A glutamine on the helical surface of the ECF RNA polymerase sigma factor SigE forms hydrogen bonds with the first binding loop of our starting nanobody. Around it lie charged and aromatic side chains. What should a binder offer them?

The SigE target, from Bacteria candidate phyla: MEEKQLVKLAKGGDRRAFEALVSSCAKEIYNLALRLCGDRHKAQDIAQDAFVNAYKSIASFREDSPFSAWVRRIAVNAWKNTVRYEIRRFFTKHDSLDDNYESDDGEIKKQYASSDPPADKVLEDRQKNDSIYAVLALLNPDAREMIVLRDMEEKSYEEIAAMTGLNEGTVKSRIARAREAFKQKFIKMQGEKNES

The starting nanobody: EVQLVESGGGLVQPGGSLRLSCTASGMFFLILRMGWYRQAPGNQRELAATISFLRATTYADSVKGRFTISRDKNTVYLQMNSLKPEDTAVYYCHLEILDLRTRGVDYWGQGTQVTVSS

Predicted structure:
């Protein structure tokens, strides 16, 4: 059965049609979640949440993109919400590290003070992939999203624009900034790795 | 790869209550449905209740209003109230999972005895 027919049925409340749509892209959505969060169990949770949210929102799906691309956007948003929750919880639970923590005006030092060089993480070639993910974890979520979609998922600029609702020029510029941020942090990590 | 851990069950008087649980672990993309089937001696295994990842529930007519199925991520619960002798059976946890091959696959638990007698 074609995707357009399944989408029509699912919008009408046909849960079996929606399950068929889910089955057609579950692997793709899971792999995206895994690349974004780096944890297999979190990836399962993110993918499940994305499909549940897609079901709740299917009436608003405009069908100007493939179903899987639409669910990818939902999955990225679910992941970003998880990141925001963890950052907020970190603020509220780690306020005593320096005891200088204030809520106003960027008196938040510890989010930058923990940039002590990870010298104890200096390991050889099998750490090359771990070094890439370590750098990705240092990027803000929007930058990490762009690197994952463009450089790991190999989506075209047009596909990313359609998925994110951004125009192509904005996508190009965000990818360029994300790559520069990645490069600078990667070089910094390598410089610390080579110091002796 | 997928493993099921069942708990609950036992002996209870008519009118009593029991709560079954079943937790799935392992490598899969999504659990489409979780639920309970039951089998009395000499009978075929029959549906008691299911819940989908979309929260759609299905109950056998014989348990409606007395049993409540619920789901928390990878754990399913069956609250059984107002138990009757005819509810006596082995209750099997059942999962329909999209595994790493993206196919719907059925998994069954070992079964949990529920006995309702005075």
């Amino acid at each position: 059965m074609e995707e357009k027919q399944l989408v029509k049925l699912a919008k009408g409340g046909d849960r079996r049609a929606f399950e068929a749509l889910v089955s057609s892209c579950a692997k793709e959505i899971y792999n995206l979640a895994l690349r974004l969060c780096g944890d297999r169990h979190k990836a399962q949770d993110i993918a499940q949440d994305a499909f549940v949210n897609a079901y709740k929102s299917i009436a608003s799906f405009r069908e100007d993109s493939p179903f899987s691309a639409w669910v990818r956007r939902i999955a990225v948003n679910a992941w970003k919400n998880t990141v925001r929750y963890e950052i907020r919880r970190f603020f509220t639970k780690h306020d005593s590290l320096d005891d200088n923590y204030e809520s106003d005006d960027g008196e938040i030092k510890k989010q930058y003070a923990s940039s002590d060089p990870p010298a104890d993480k200096v390991l050889e070639d099998r750490q090359k992939n771990d070094s890439i993910y370590a750098v990705l974890a240092l990027l803000n979520p929007d930058a990490r999203e762009m690197i994952v979609l463009r450089d790991m998922e190999e989506k075209s600029y047009e596909e990313i624009a359609a998925m994110t609702g951004l125009n192509e020029g904005t996508v190009k510029s965000r990818i360029a900034r994300a790559r520069e941020a990645f490069k600078q942090k990667f070089i910094k990590m390598q410089g610390e790795k080579n110091e002796s | 790869e997928v493993q099921l851990v069942e708990s609950g069950g036992g002996l209870v008087q008519p009118g009593g209550s029991l709560r079954l649980s079943c937790t799935a672990s392992g490598m899969f993309f999504l659990i489409l449905r979780m639920g309970w089937y039951r089998q009395a001696p000499g009978n075929q295994r029959e549906l008691a209740a299911t819940i989908s990842f979309l929260r759609a529930t299905t109950y056998a007519d014989s348990v409606k209003g007395r049993f409540t199925i619920s789901r928390d991520k990878n754990t399913v619960y069956l609250q059984m109230n107002s138990l009757k002798p005819e509810d006596t059976a082995v209750y099997y946890c059942h999962l329909e999972i999209l595994d790493l091959r993206t196919r719907g696959v059925d998994y069954w638990g070992q079964g949990t005895q529920v006995t309702v007698s005075s």

Every structure and binding verdict here comes from computation, not experiment. Numbering runs sequentially along each chain, without an antibody scheme. Substitutions are always in the nanobody, and each variant is compared with its parent, the best design so far.

## F28V, F29L and L54V

In CDR1, F28 meets that glutamine, target Q44, while F29 lies against target A26, K27 and Y30. In CDR2, L54 touches target R15, F18 and Y55. Does shrinking all three give a better binder?

No, it is predicted worse. No reliable pose emerges, and we cannot separate the three effects.

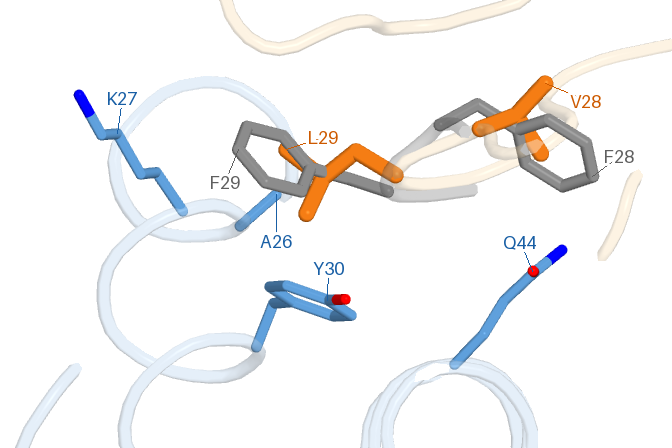
F29L and F28V beside target A26, K27, Y30 and Q44, with old side chains gray, new ones orange and target residues blue. Throughout, dashed lines are the polar contacts of just the one model drawn; the text follows the consensus of the predictions, so the two can differ.

## G26N, F28L and T102S

G26 and F28 both make backbone hydrogen bonds with target Q44, and T102 in CDR3 touches target K27. Is this variant likely to gain or lose affinity?

It is predicted to lose a great deal, and its placement is uncertain. Perhaps CDR1 needs glycine's flexibility or phenylalanine's bulk to position its backbone.

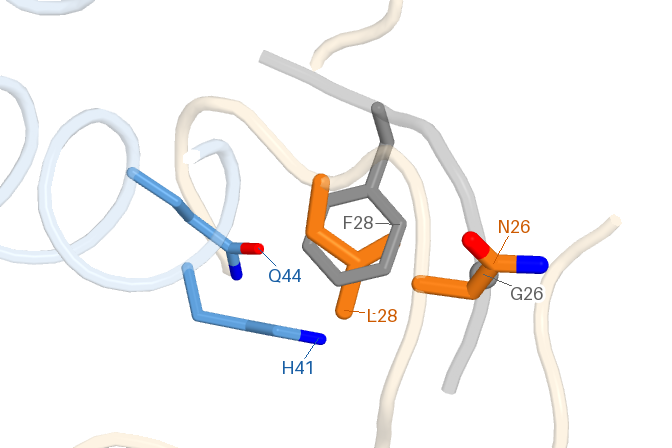
F28L and G26N near target H41 and Q44.

## F29D and L54F

Aspartate replaces the ring resting on target A26, K27 and Y30, while phenylalanine replaces the leucine beside target F18 and Y55. How would you characterise the outcome?

Predicted binding is severely impaired, with no dependable pose. Burying a charge at 29 could be costly, as could crowding at 54.

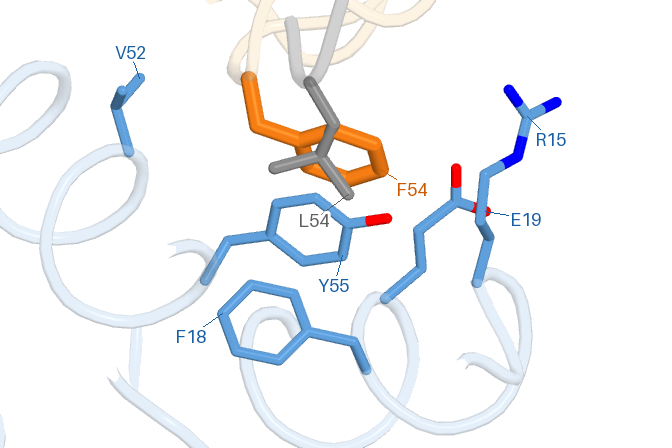
L54F among target R15, F18 and Y55.

## R33S and L54V

R33 in CDR1 forms a salt bridge with target E19 but sits near the like charge of target R16. L54 touches target R15, F18 and Y55. What is your verdict on shortening both?

Neutral: computed binding is about flat. S33 makes no steady contact, and V54 keeps only target Y55. Elsewhere, M27 gains target Y30, I31 gains a backbone hydrogen bond to target Q48, and T102 loses target K27. Gains and losses may cancel, and the parent stays.

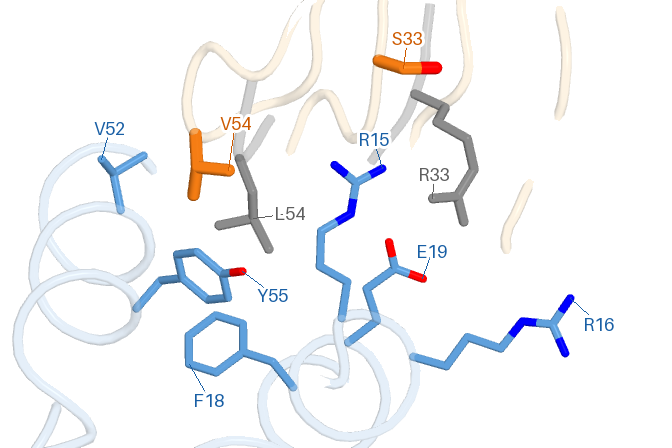
L54V and R33S with target R16, F18, E19 and Y55.

## F28V and L54V

Valines replace the ring against target Q44 and the leucine against target R15, F18 and Y55. Is this the better binder?

No, it is predicted far worse and has no trustworthy pose. Since L54V is tolerated alongside R33S, suspicion falls on F28V. The contacts do not explain why the earlier variant that also carries F29L suffers less.

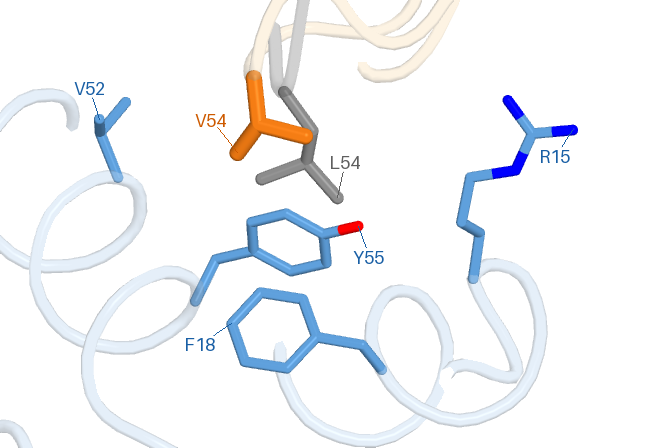
L54V near target R15, F18, V52 and Y55.

## M27S and L98M

M27 in CDR1 leans on target R40, and L98 in CDR3 on target S23. Should affinity rise or fall?

It is expected to fall sharply. With no clear pose, we can only suggest that serine is too short to cover R40, or that methionine fits less snugly than leucine.

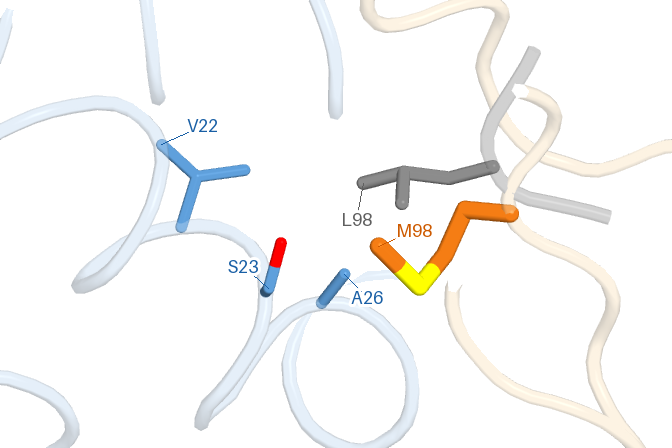
L98M beside target V22, S23 and A26.

## M27L and A56D

Again we replace the methionine on target R40, now together with A56 in CDR2, which touches target R15. What happens to binding?

It improves in the prediction, and this variant becomes the parent. L27 still rests on R40, while D56 keeps the R15 contact and adds a salt bridge. That charge pairing is a plausible reason, though leucine may contribute.

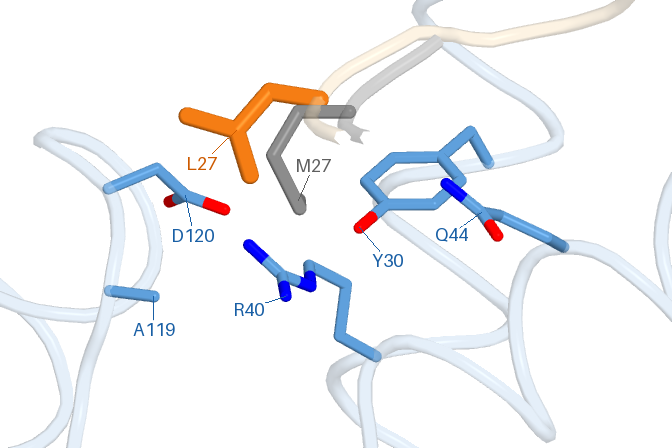
M27L with target Y30, R40 and Q44.

## S52T, L54E and D56Q

Within CDR2, S52 grazes target E19, L54 lies on target F18 and Y55, and D56 pairs with target R15. How would you judge these substitutions?

They are strongly unfavourable for predicted binding, and the pose is unresolved. Glutamine cannot keep a salt bridge, and glutamate probably suits the aromatic patch poorly.

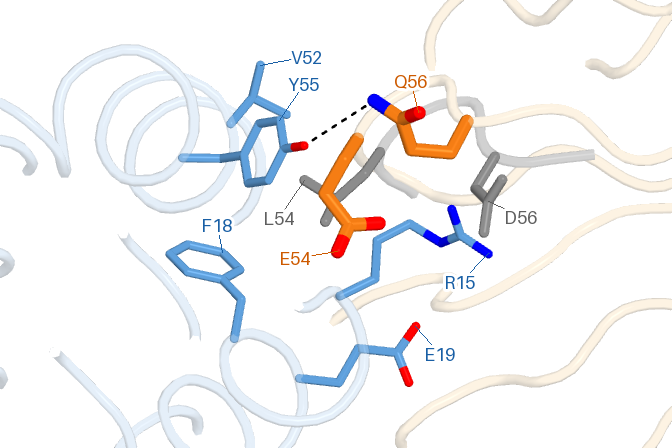
L54E and D56Q near target R15, F18 and Y55.

## F53V, L54E and L100R

F53 in CDR2 contacts target F18 and F51, and L54 contacts target F18 and Y55. L100 in CDR3 has no steady partner. Does this variant beat its parent?

No, it is predicted far worse and cannot be placed reliably. Removing a ring and adding a charge next door may spoil the hydrophobic packing.

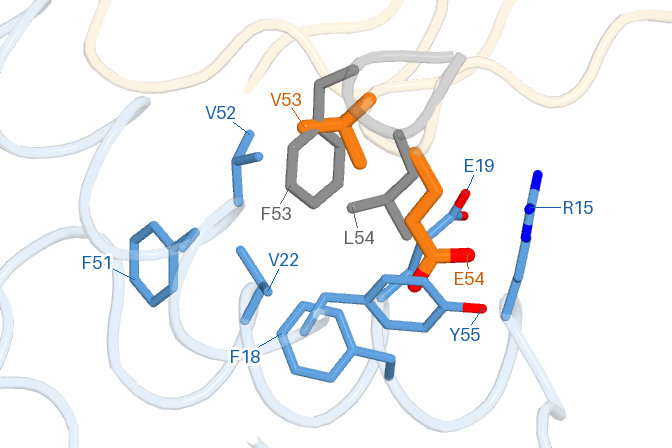
F53V and L54E, laid onto the parent's pose, by target F18, F51 and Y55.

## L27Y, R33W and D56F

Aromatic rings replace the leucine on target R40 and the residues forming salt bridges with target E19 and R15. Is affinity gained or lost?

A large loss is predicted, without a convincing pose. Giving up both charge pairs is a likely cause, although the added bulk could also matter.

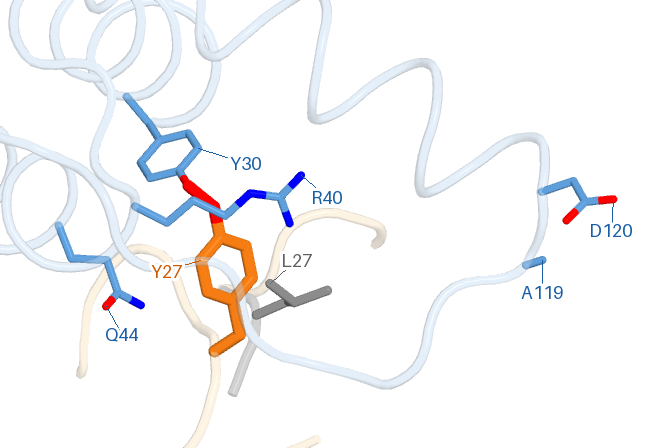
L27Y beside target Y30, R40 and Q44.

## R33K, D56N and L100A

The partners of target E19 and R15 now become lysine and asparagine, and L100, which lacks a steady contact, shrinks. How does binding respond?

Modelled binding is badly impaired, and no pose is secure. Asparagine lacks aspartate's charge, and lysine may not reproduce arginine's reach.

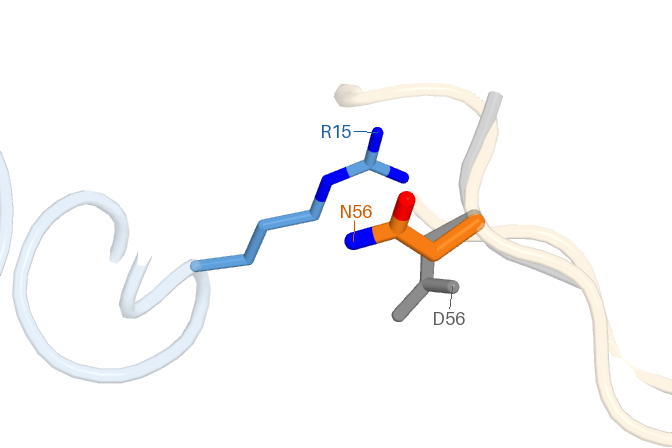
D56N, laid onto the parent's pose, next to target R15.

## L30I, L32V and R103K

In CDR1, L30 touches target Q48 and L32 just brushes target V22 and S23. R103 in CDR3 has no lasting contact. What verdict do you give?

Very unfavourable: predicted binding drops steeply and the pose is in doubt. Each substitution keeps its chemical class, and the parent's contacts offer little explanation.

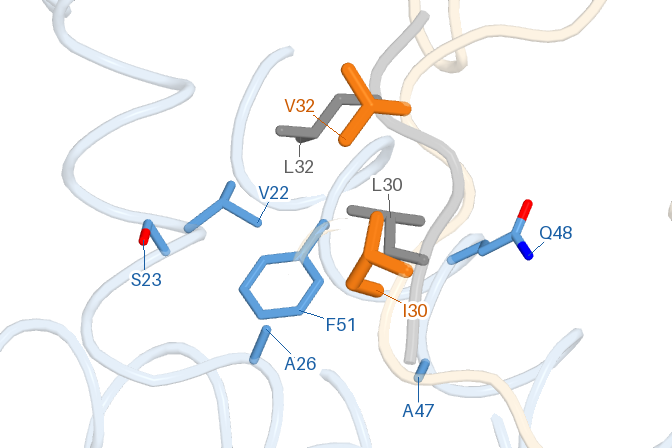
L30I and L32V among target V22, S23, Q48 and F51.

## L27Y, L30I and G104R

L27 rests on target R40 and L30 on target Q48, while G104 in CDR3 holds nothing steadily. Would you expect a better binder?

Yes, it is predicted better and becomes the parent. Y27 and I30 keep the same partners, and R104 forms a salt bridge with target E19. Framework R71 gains a hydrogen bond to target Q48, and binder R33 no longer sits close to target R16. Better electrostatics may explain the gain, though no substitution is tested alone. Notice that L27Y and L30I each appear earlier in a losing combination.

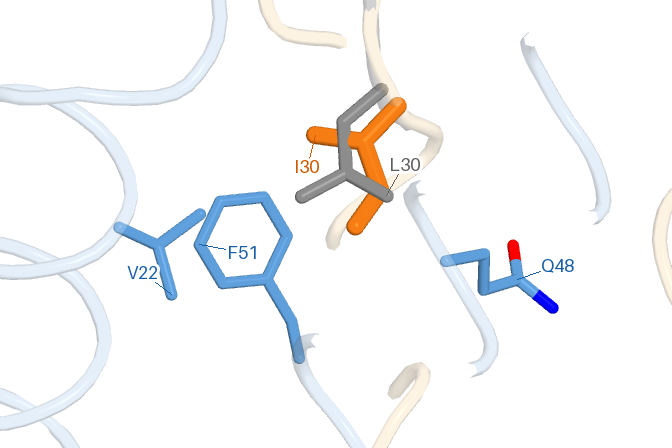
L30I with target V22, Q48 and F51.

## F29D, I30Y and R33K

F29 covers target A26, K27 and Y30, I30 meets target Q48, and R33 pairs with target E19. Which way does affinity move?

It is predicted to go far down, leaving no credible pose. F29D and R33K each recur in a heavy loss, so both are suspect, and tyrosine may also crowd position 30.

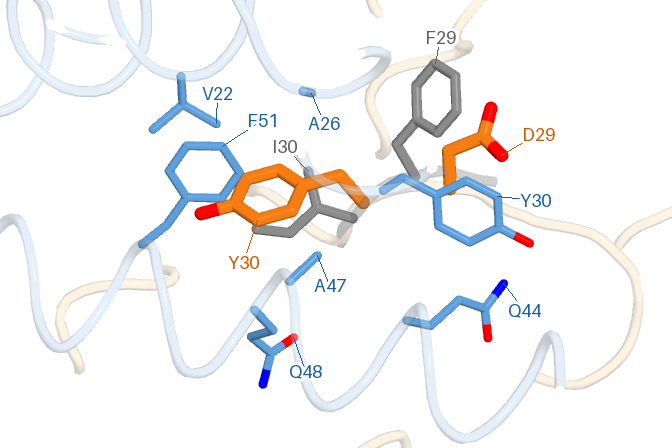
I30Y and F29D, laid onto the parent's pose, near target A26, Y30 and Q48.

## L32F, F53L and L54V

L32 has no stable contact. F53 touches target F18, V22 and F51, and L54 touches target R15, F18 and Y55. How would you describe the result?

Predicted binding improves, and all three substitutions are kept. F32 reaches target E19 and V22, L53 shifts to target Q48 and V52, and V54 retains target F18 and Y55. Binder F29 loses target A26. The ring at 32 may take over some of the packing given up at 53.

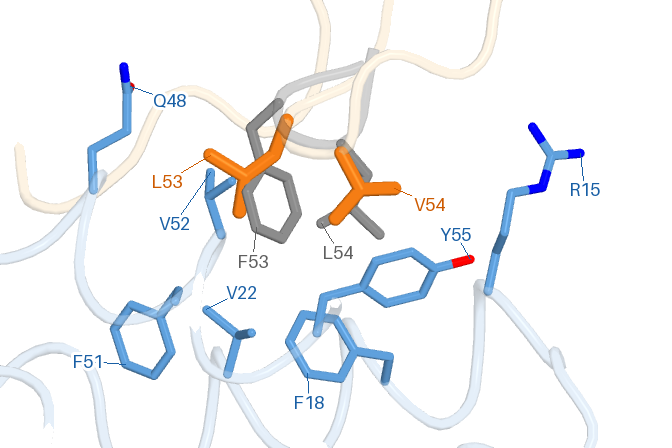
F53L and L54V among target F18, Q48, V52 and Y55.

## What does SigE want from a binder?

That last variant is the best overall, predicted to bind far better than the start: EVQLVESGGGLVQPGGSLRLSCTASGYFFIIFRMGWYRQAPGNQRELAATISLVRDTTYADSVKGRFTISRDKNTVYLQMNSLKPEDTAVYYCHLEILDLRTRRVDYWGQGTQVTVSS

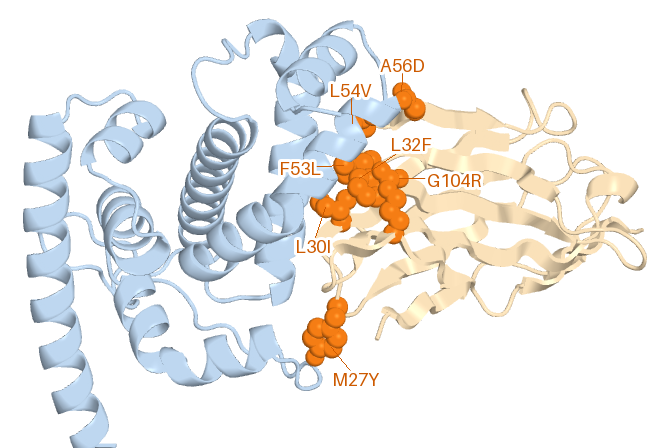
The whole final complex, with the target pale blue, the binder pale orange and side chains that differ from the start as orange spheres.

In CDR1, the predictions favor keeping G26 and F28 at target Q44, and F29 against target K27 and Y30. Position 27 suits a sizeable uncharged side chain on target R40. Hydrophobic residues at binder positions 30, 32, 53 and 54 cover target F18, V22, F51, V52 and Y55. Beside that patch, the favored charges are complementary: aspartate at 56 for target R15, and arginines at 33 and 104 for target E19.

The predictions argue against acids at binder positions 29 and 54, a smaller residue at 28, and giving up the charge at 56. Because every variant combines substitutions, each of these preferences remains an inference.